Engineer: The target is 50S ribosomal protein L23 from Candidatus Zambryskibacteria. How does the starting design sit on it?

Target sequence: MAKAKVELNKKIILGPCITEKAMIGADKNDVYAFNVTKSVNKHAIALAIKEAYQVTPKKINVTNAGENKKAYVYLKKGDKIEII

Starting binder: SKELEKIKKELLDLLKKIDSLSPEEASKRFEKKAKKLRKLMPKREKFFREMDYHLRRAVRAYNKRKTKKSRERLIFILSYMIKVLIWLIRNAQ

In silico complex, binder last:
Amino acid sequence: MAKAKVELNKKIILGPCITEKAMIGADKNDVYAFNVTKSVNKHAIALAIKEAYQVTPKKINVTNAGENKKAYVYLKKGDKIEII
Amino acid sequence: SKELEKIKKELLDLLKKIDSLSPEEASKRFEKKAKKLRKLMPKREKFFREMDYHLRRAVRAYNKRKTKKSRERLIFILSYMIKVLIWLIRNAQ
Repeated sequence: MAKAKVELNKKIILGPCITEKAMIGADKNDVYAFNVTKSVNKHAIALAIKEAYQVTPKKINVTNAGENKKAYVYLKKGDKIEII
Repeated sequence: SKELEKIKKELLDLLKKIDSLSPEEASKRFEKKAKKLRKLMPKREKFFREMDYHLRRAVRAYNKRKTKKSRERLIFILSYMIKVLIWLIRNAQ
């Protein structure tokens, strides 16, 4: 049970989006775009972000695009996700 | 993996040097590292195809204009993509 929850969380965030919109959002607007697994809701995504990056998102918008879901993670002023 | 760690170190070095390289050289070095990493991450093949598509468009746009602004844009895109590749390596554990 606990092992399965940890592995599910690791599978939630599939990677940063590499579109120009995502790049600009991360650089200029404190908005981070991630590809996420289709089966997850905003609550699960927020927990995965908090666990992985120690920030609590201000807002998360999700879209269903093709094979994967995209999550746009809006951060509070002063919070950053360091992808390095 | 020892191979992934070596590529990560090379990507970090490229990121440090990128502002001192011509866009052509930066692109060439990035593509070489990305090709190596792509072979080590077959489950990420769709990601690498998408990345290549966006990179090729940015390179083509730079080659058409060759302005200071188009150079800065290509370098920005390369820098972001380098950071994403480092992310992939760190999260491959």

Analyst: Every structure and binding outcome here is a computed prediction, not a measurement. The binder's third and fourth helices meet the target around Ile18, on an exposed loop. Binder Phe47, Glu50, Met51, His54, Tyr80 and Val84 surround that side chain, while Trp87 lies along target Ile13 to Pro16 and hydrogen-bonds to Tyr53. The fourth helix also reaches target Glu20, Met23, Asp27 and the chain's end.

Engineer: Binder Phe47 rests against target Ile18. Would Phe47 to Met likely compromise the hold?

Analyst: Unlikely; the hold would probably tighten. Met47 keeps that contact, binder His54 gains a hydrogen bond to the Ile18 backbone and touches target Met23, and binder Met81 reaches Ile18. Binder Val84 loses Ile18, and Trp87 loses target Ile13. A flexible side chain may let the helices settle better. This becomes the best design so far, the base for further mutations.

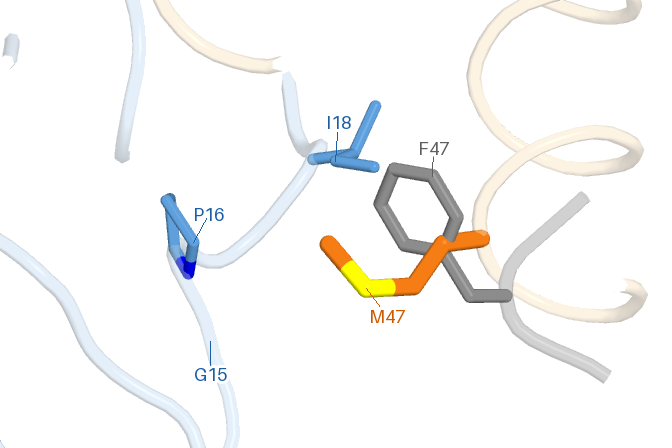
Phe47 to Met beside target Gly15, Pro16 and Ile18, with the old side chain gray, the new one orange and target residues blue. Only one of the repeated predictions is pictured each time, with dashes for its possible hydrogen bonds; some don't hold up in repeat predictions, and the text doesn't count them.

Engineer: Met41, in a binder loop, has no lasting target contact. Is the effect of Met41 to Leu positive, negative or null?

Analyst: Essentially null, by prediction. Leucine also stays clear of the target, which probably explains it. Met41 stays.

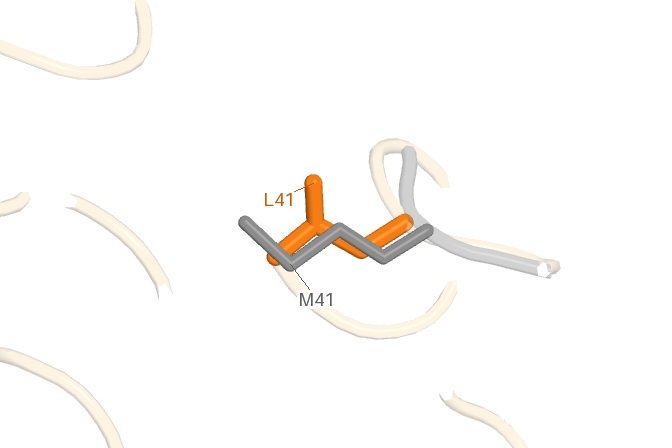
Met41 to Leu, with no target residue near enough to show.

Engineer: Binder Arg73 forms a salt bridge with target Glu20, and Ile77 grazes target Met23. Does Arg73 to Asn with Ile77 to Met leave binding intact?

Analyst: No, predicted binding is severely impaired. Met77 packs against Met23, but short, neutral Asn73 loses Glu20. The missing charge pair is a plausible cause, though this mutant cannot separate the two mutations. Neither is kept.

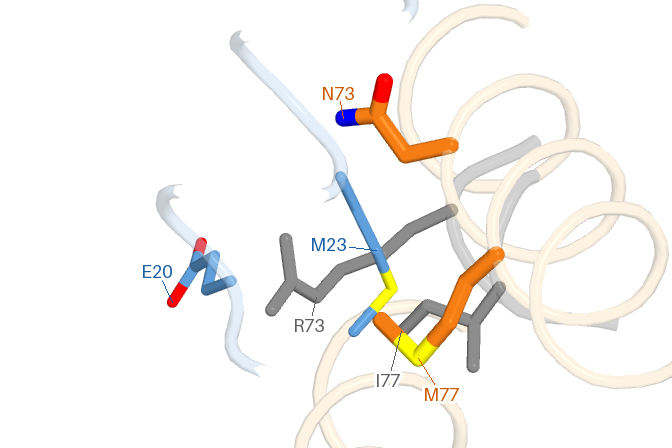
Arg73 to Asn and Ile77 to Met near target Glu20 and Met23.

Engineer: Binder Glu50 lies against target Ile18. Characterise the outcome of Glu50 to Asn.

Analyst: Greatly impaired binding is predicted. Asn50 still touches Ile18, so the contacts don't explain it. Losing the charge, or asparagine's poorer suitability for helices, might matter. Glu50 stays.

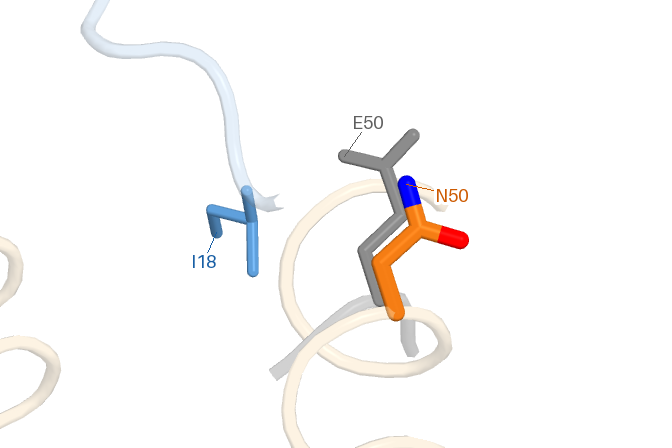
Glu50 to Asn beside target Ile18.

Engineer: Binder Met81 touches target Ile18 and Met23. What happens in the Met81 to Ile mutant?

Analyst: Binding likely goes down sharply. Ile81 holds neither contact, and binder Glu50 also comes off Ile18, although Val84 regains it. Isoleucine branches next to the backbone, a shape that may fit poorly here. The mutation is discarded.

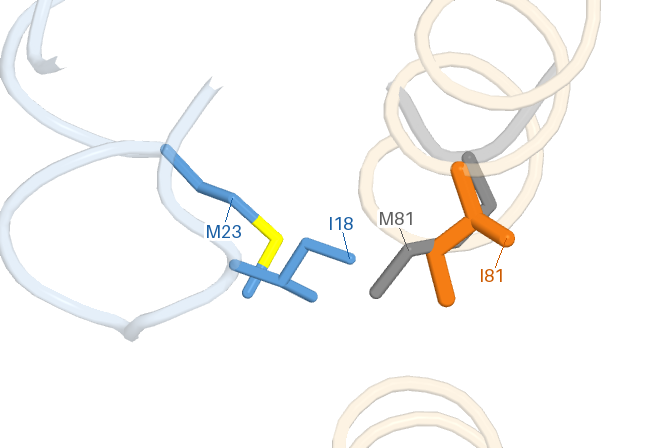
Met81 to Ile near target Ile18 and Met23.

Engineer: Assume Ile77 to Val is introduced, where the binder only brushes target Met23. Is binding predicted to drop?

Analyst: No, it's predicted to stay about level. Valine brushes Met23 too, so the missing carbon probably contributes little. Ile77 remains.

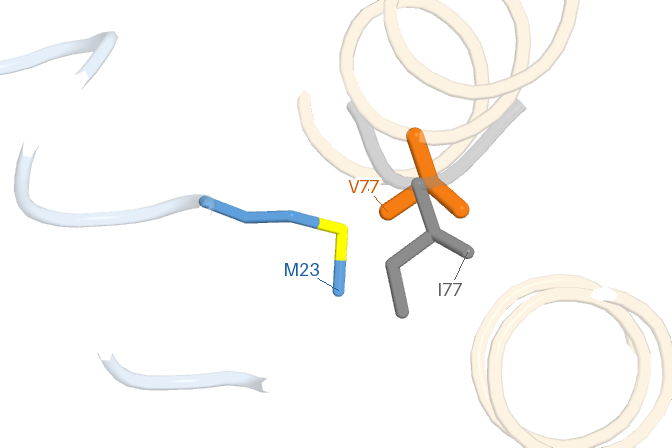
Ile77 to Val beside target Met23.

Engineer: Binder Arg90 lightly touches target Glu82 and Ile83. Would Arg90 to Glu likely weaken the hold?

Analyst: Yes, likely weakening it. Glu90 has no stable target contact, and binder Met81 slips off target Met23. A negative charge may be unwelcome near Glu82 and the target's carboxyl end. It isn't carried forward.

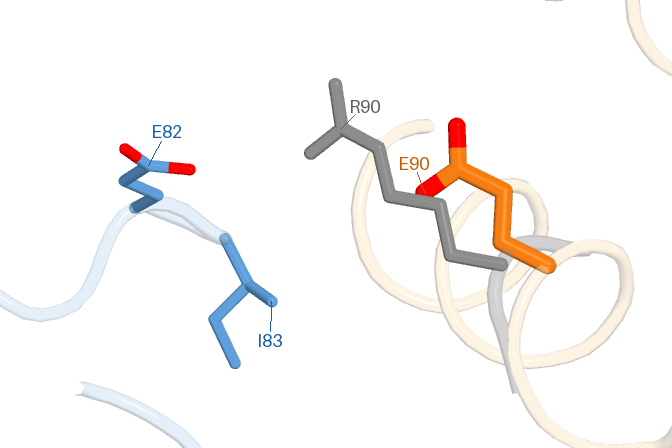
Arg90 to Glu near target Glu82 and Ile83.

Engineer: Binder Val84 sits on target Pro16. Is the effect of Val84 to Ala positive, negative or null?

Analyst: Negative, as modelled. Alanine still meets Pro16, but binder Met81 loses target Ile18 and the salt bridge from binder Lys46 to target Glu67 goes, despite gains by binder Tyr80 and Trp87. Alanine may underfill this hydrophobic spot. Val84 stays.

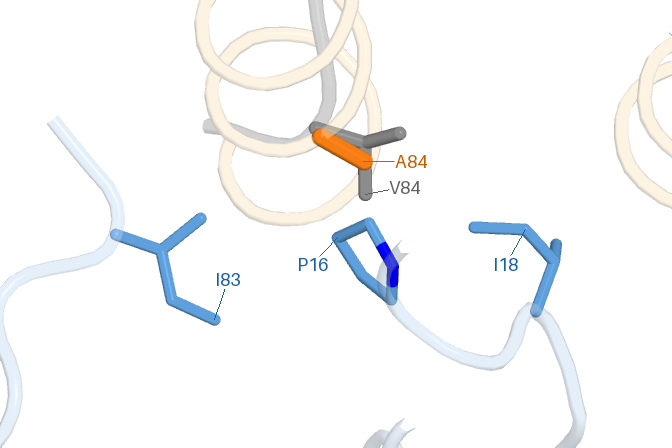
Val84 to Ala near target Pro16, Ile18 and Ile83.

Engineer: Asp19, in the binder's first helix, makes no steady target contact. Does Asp19 to Glu leave binding intact?

Analyst: Yes, predicted binding is essentially untouched. Glutamate keeps the charge and likewise misses the target, so little change makes sense. The best design so far stands.

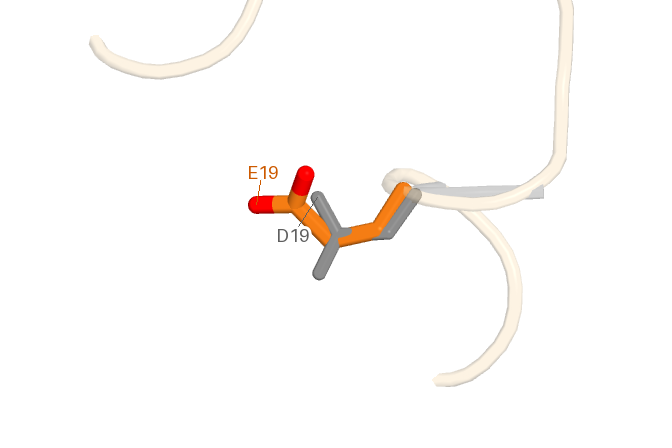
Asp19 to Glu, with no target residue close by.

Engineer: Back to binder Val84, on target Pro16. Characterise the outcome of Val84 to Leu.

Analyst: Binding is predicted to be much weaker. Leucine touches target Ile18 as well as Pro16, but its bulk may crowd the interface. Since alanine also does worse, the space seems to suit valine's size, and valine stays.

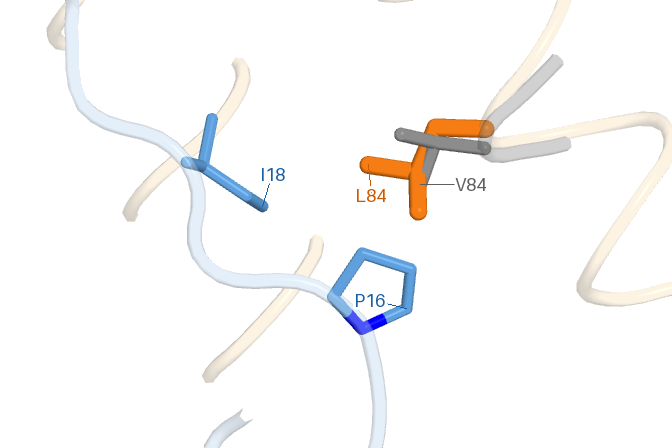
Val84 to Leu beside target Pro16 and Ile18.

Engineer: Binder Phe76 lies across target Met23 and Asp27. What happens in the Phe76 to Arg mutant?

Analyst: Binding likely goes down. Arg76 keeps Asp27, loses Met23 and brings its positive charge close to target Lys28. Repulsion there may outweigh any attraction to the aspartate. Arginine is not kept.

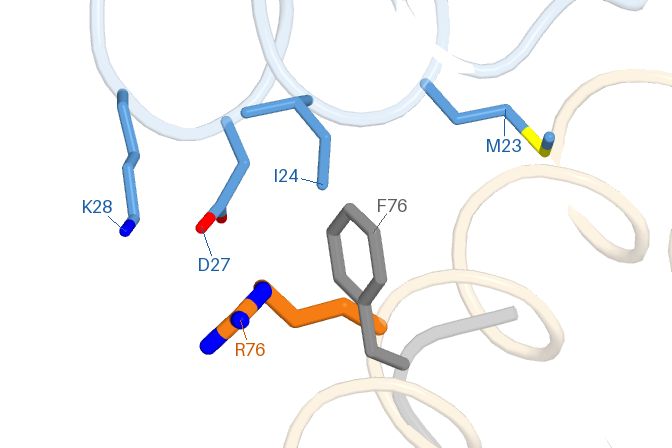
Phe76 to Arg near target Met23, Ile24, Asp27 and Lys28.

Engineer: Assume Arg73 to Glu is introduced, at the binder's salt bridge to target Glu20. Is binding predicted to drop?

Analyst: Yes, it's predicted to drop. Glu73 makes no lasting target contact, as might be expected of two negative charges. With the earlier asparagine mutant, this suggests the salt bridge is useful. Arg73 stays.

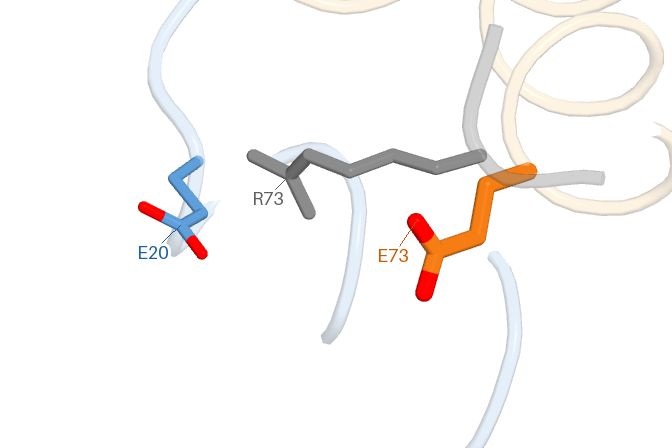
Arg73 to Glu near target Glu20.

Engineer: Binder Met81 contacts target Ile18 and Met23, and Val84 contacts target Pro16. Would Met81 to Arg with Val84 to Ile likely compromise the hold?

Analyst: Yes, likely by a lot. The prediction gives no reliable placement of the binder, so new contacts can't be described. A charge in a hydrophobic patch or extra bulk at 84 could be responsible. Both mutations are dropped.

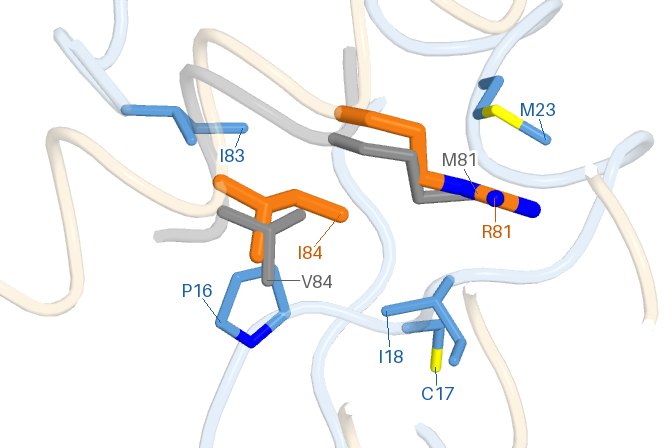
Met81 to Arg and Val84 to Ile near target Pro16, Ile18 and Met23.

Engineer: Binder Tyr80 hydrogen-bonds to the backbone of target Cys17 and leans on Met23. Is the effect of Tyr80 to Trp positive, negative or null?

Analyst: Strongly negative, by prediction. Tryptophan touches target Met23, Ala26 and Ile83, but the hydrogen bond is gone. Binder Lys46 also loses its salt bridge, and Met81 loses target Ile18. Broader packing apparently cannot replace tyrosine's well-placed hydroxyl, so Tyr80 stays.

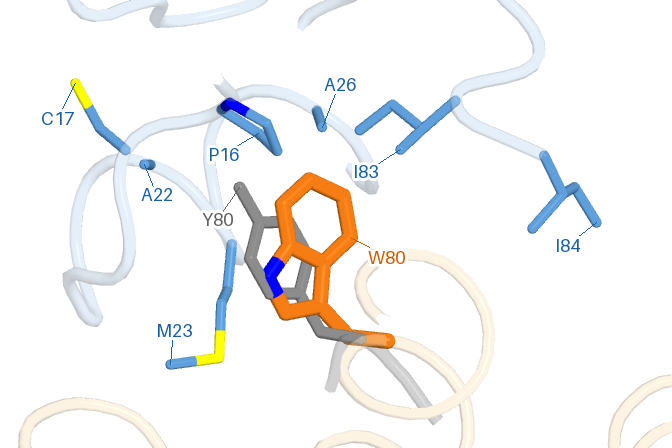
Tyr80 to Trp among target Cys17, Met23, Ala26 and Ile83.

Engineer: Return to binder Phe76, over target Met23 and Asp27. Does Phe76 to Ile leave binding intact?

Analyst: Yes, and it is predicted to improve it. Ile76 keeps only Asp27. Binder Ile86 picks up target Ile83 as Trp87 releases it, and Met81 loses target Ile18. These contacts don't clearly explain the gain, but a compact, uncharged side chain may fit better while avoiding arginine's repulsion from target Lys28. This is now the best design so far.

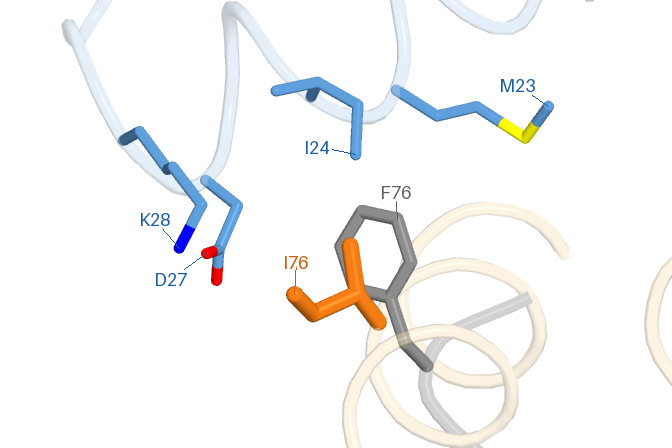
Phe76 to Ile near target Met23, Ile24, Asp27 and Lys28.

Engineer: Binder Met81 now rests on target Met23, and Arg90 just grazes target Ile83. Characterise the outcome of Met81 to Asn with Arg90 to Asn.

Analyst: Improved binding is predicted. Asn81 only brushes target Ile18 and Met23, and Asn90 brushes Ile84. Elsewhere, binder Ile76 gains target Ile24, Tyr80 gains Ile83 and Val84 regains Ile18, while Ile86 loses Ile83. The smaller side chains may let the helix reseat, so 81 need not be hydrophobic, at least in this pairing. Neither mutation can take sole credit, and both join the best design so far.

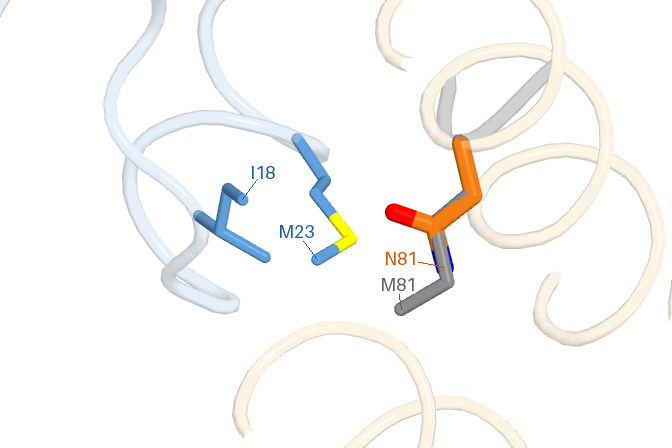
Met81 to Asn beside target Ile18 and Met23.

Engineer: Binder Lys46 now makes only glancing contact with target Glu67. What happens in the Lys46 to Glu mutant?

Analyst: Binding likely goes down. Glu46 has no steady target contact. Charges act over a distance, so even a loose pairing may help, and reversing it could cause repulsion. Lys46 stays.

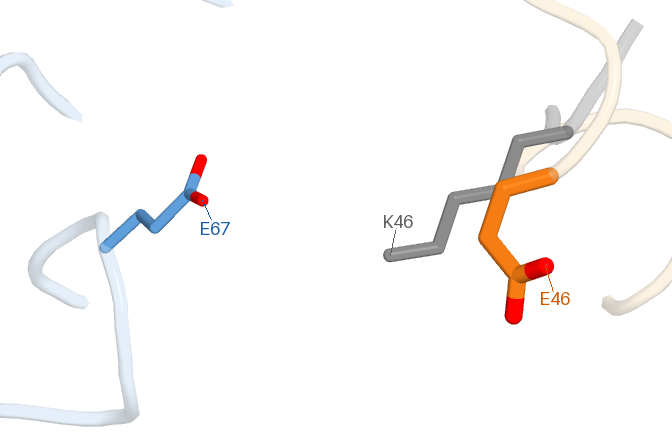
Lys46 to Glu near target Glu67.

Engineer: Which design comes out best overall?

Analyst: The one carrying Phe47 to Met, Phe76 to Ile, Met81 to Asn and Arg90 to Asn. Its modelled interface is confident, and it is predicted to bind far better than the start.

Final binder: SKELEKIKKELLDLLKKIDSLSPEEASKRFEKKAKKLRKLMPKREKMFREMDYHLRRAVRAYNKRKTKKSRERLIIILSYNIKVLIWLINNAQ

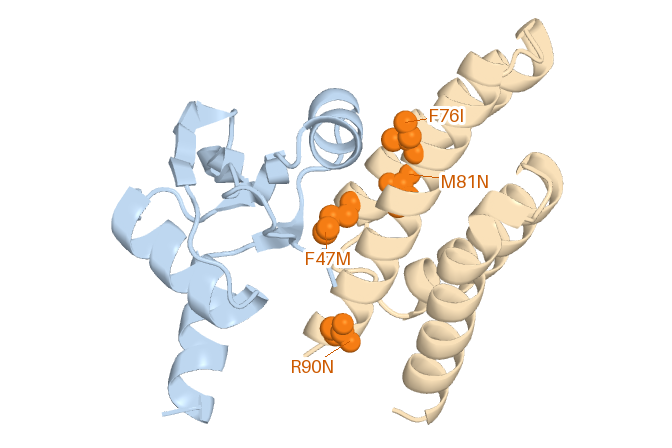
The final complex, with the target pale blue, the binder pale orange and side chains that differ from the start as orange spheres.

Engineer: What does this target want from a binder?

Analyst: The predictions favor close packing around target Ile18 by binder Met47, Glu50, Met51, His54 and Val84, with flexible methionine preferred over phenylalanine at 47 and valine over alanine or leucine at 84. Binder Arg44, His54 and Tyr80 hydrogen-bond to the target backbone at Leu14, Ile18 and Cys17 respectively. Binder Trp87 covers target Leu14 to Pro16 and bonds to Tyr53, although it, Arg44, Met51 and His54 are never varied.

Toward the edges, the predictions favor positive charges at binder 73 and 46, facing target Glu20 and Glu67, and binder Lys83 pairs with target Glu82. They prefer compact, hydrophobic isoleucine at 76, against target Ile24 and Asp27, and small, neutral asparagines at 81 and 90 as a pair.

They disfavor glutamate at binder 46, 73 or 90, arginine at 76, asparagine at 50, isoleucine at 81 and tryptophan at 80. Conservative swaps at 19, 41 and 77 change little. Extra contact from a larger side chain does not by itself improve predicted binding; size, charge and hydrogen-bond placement all seem to matter.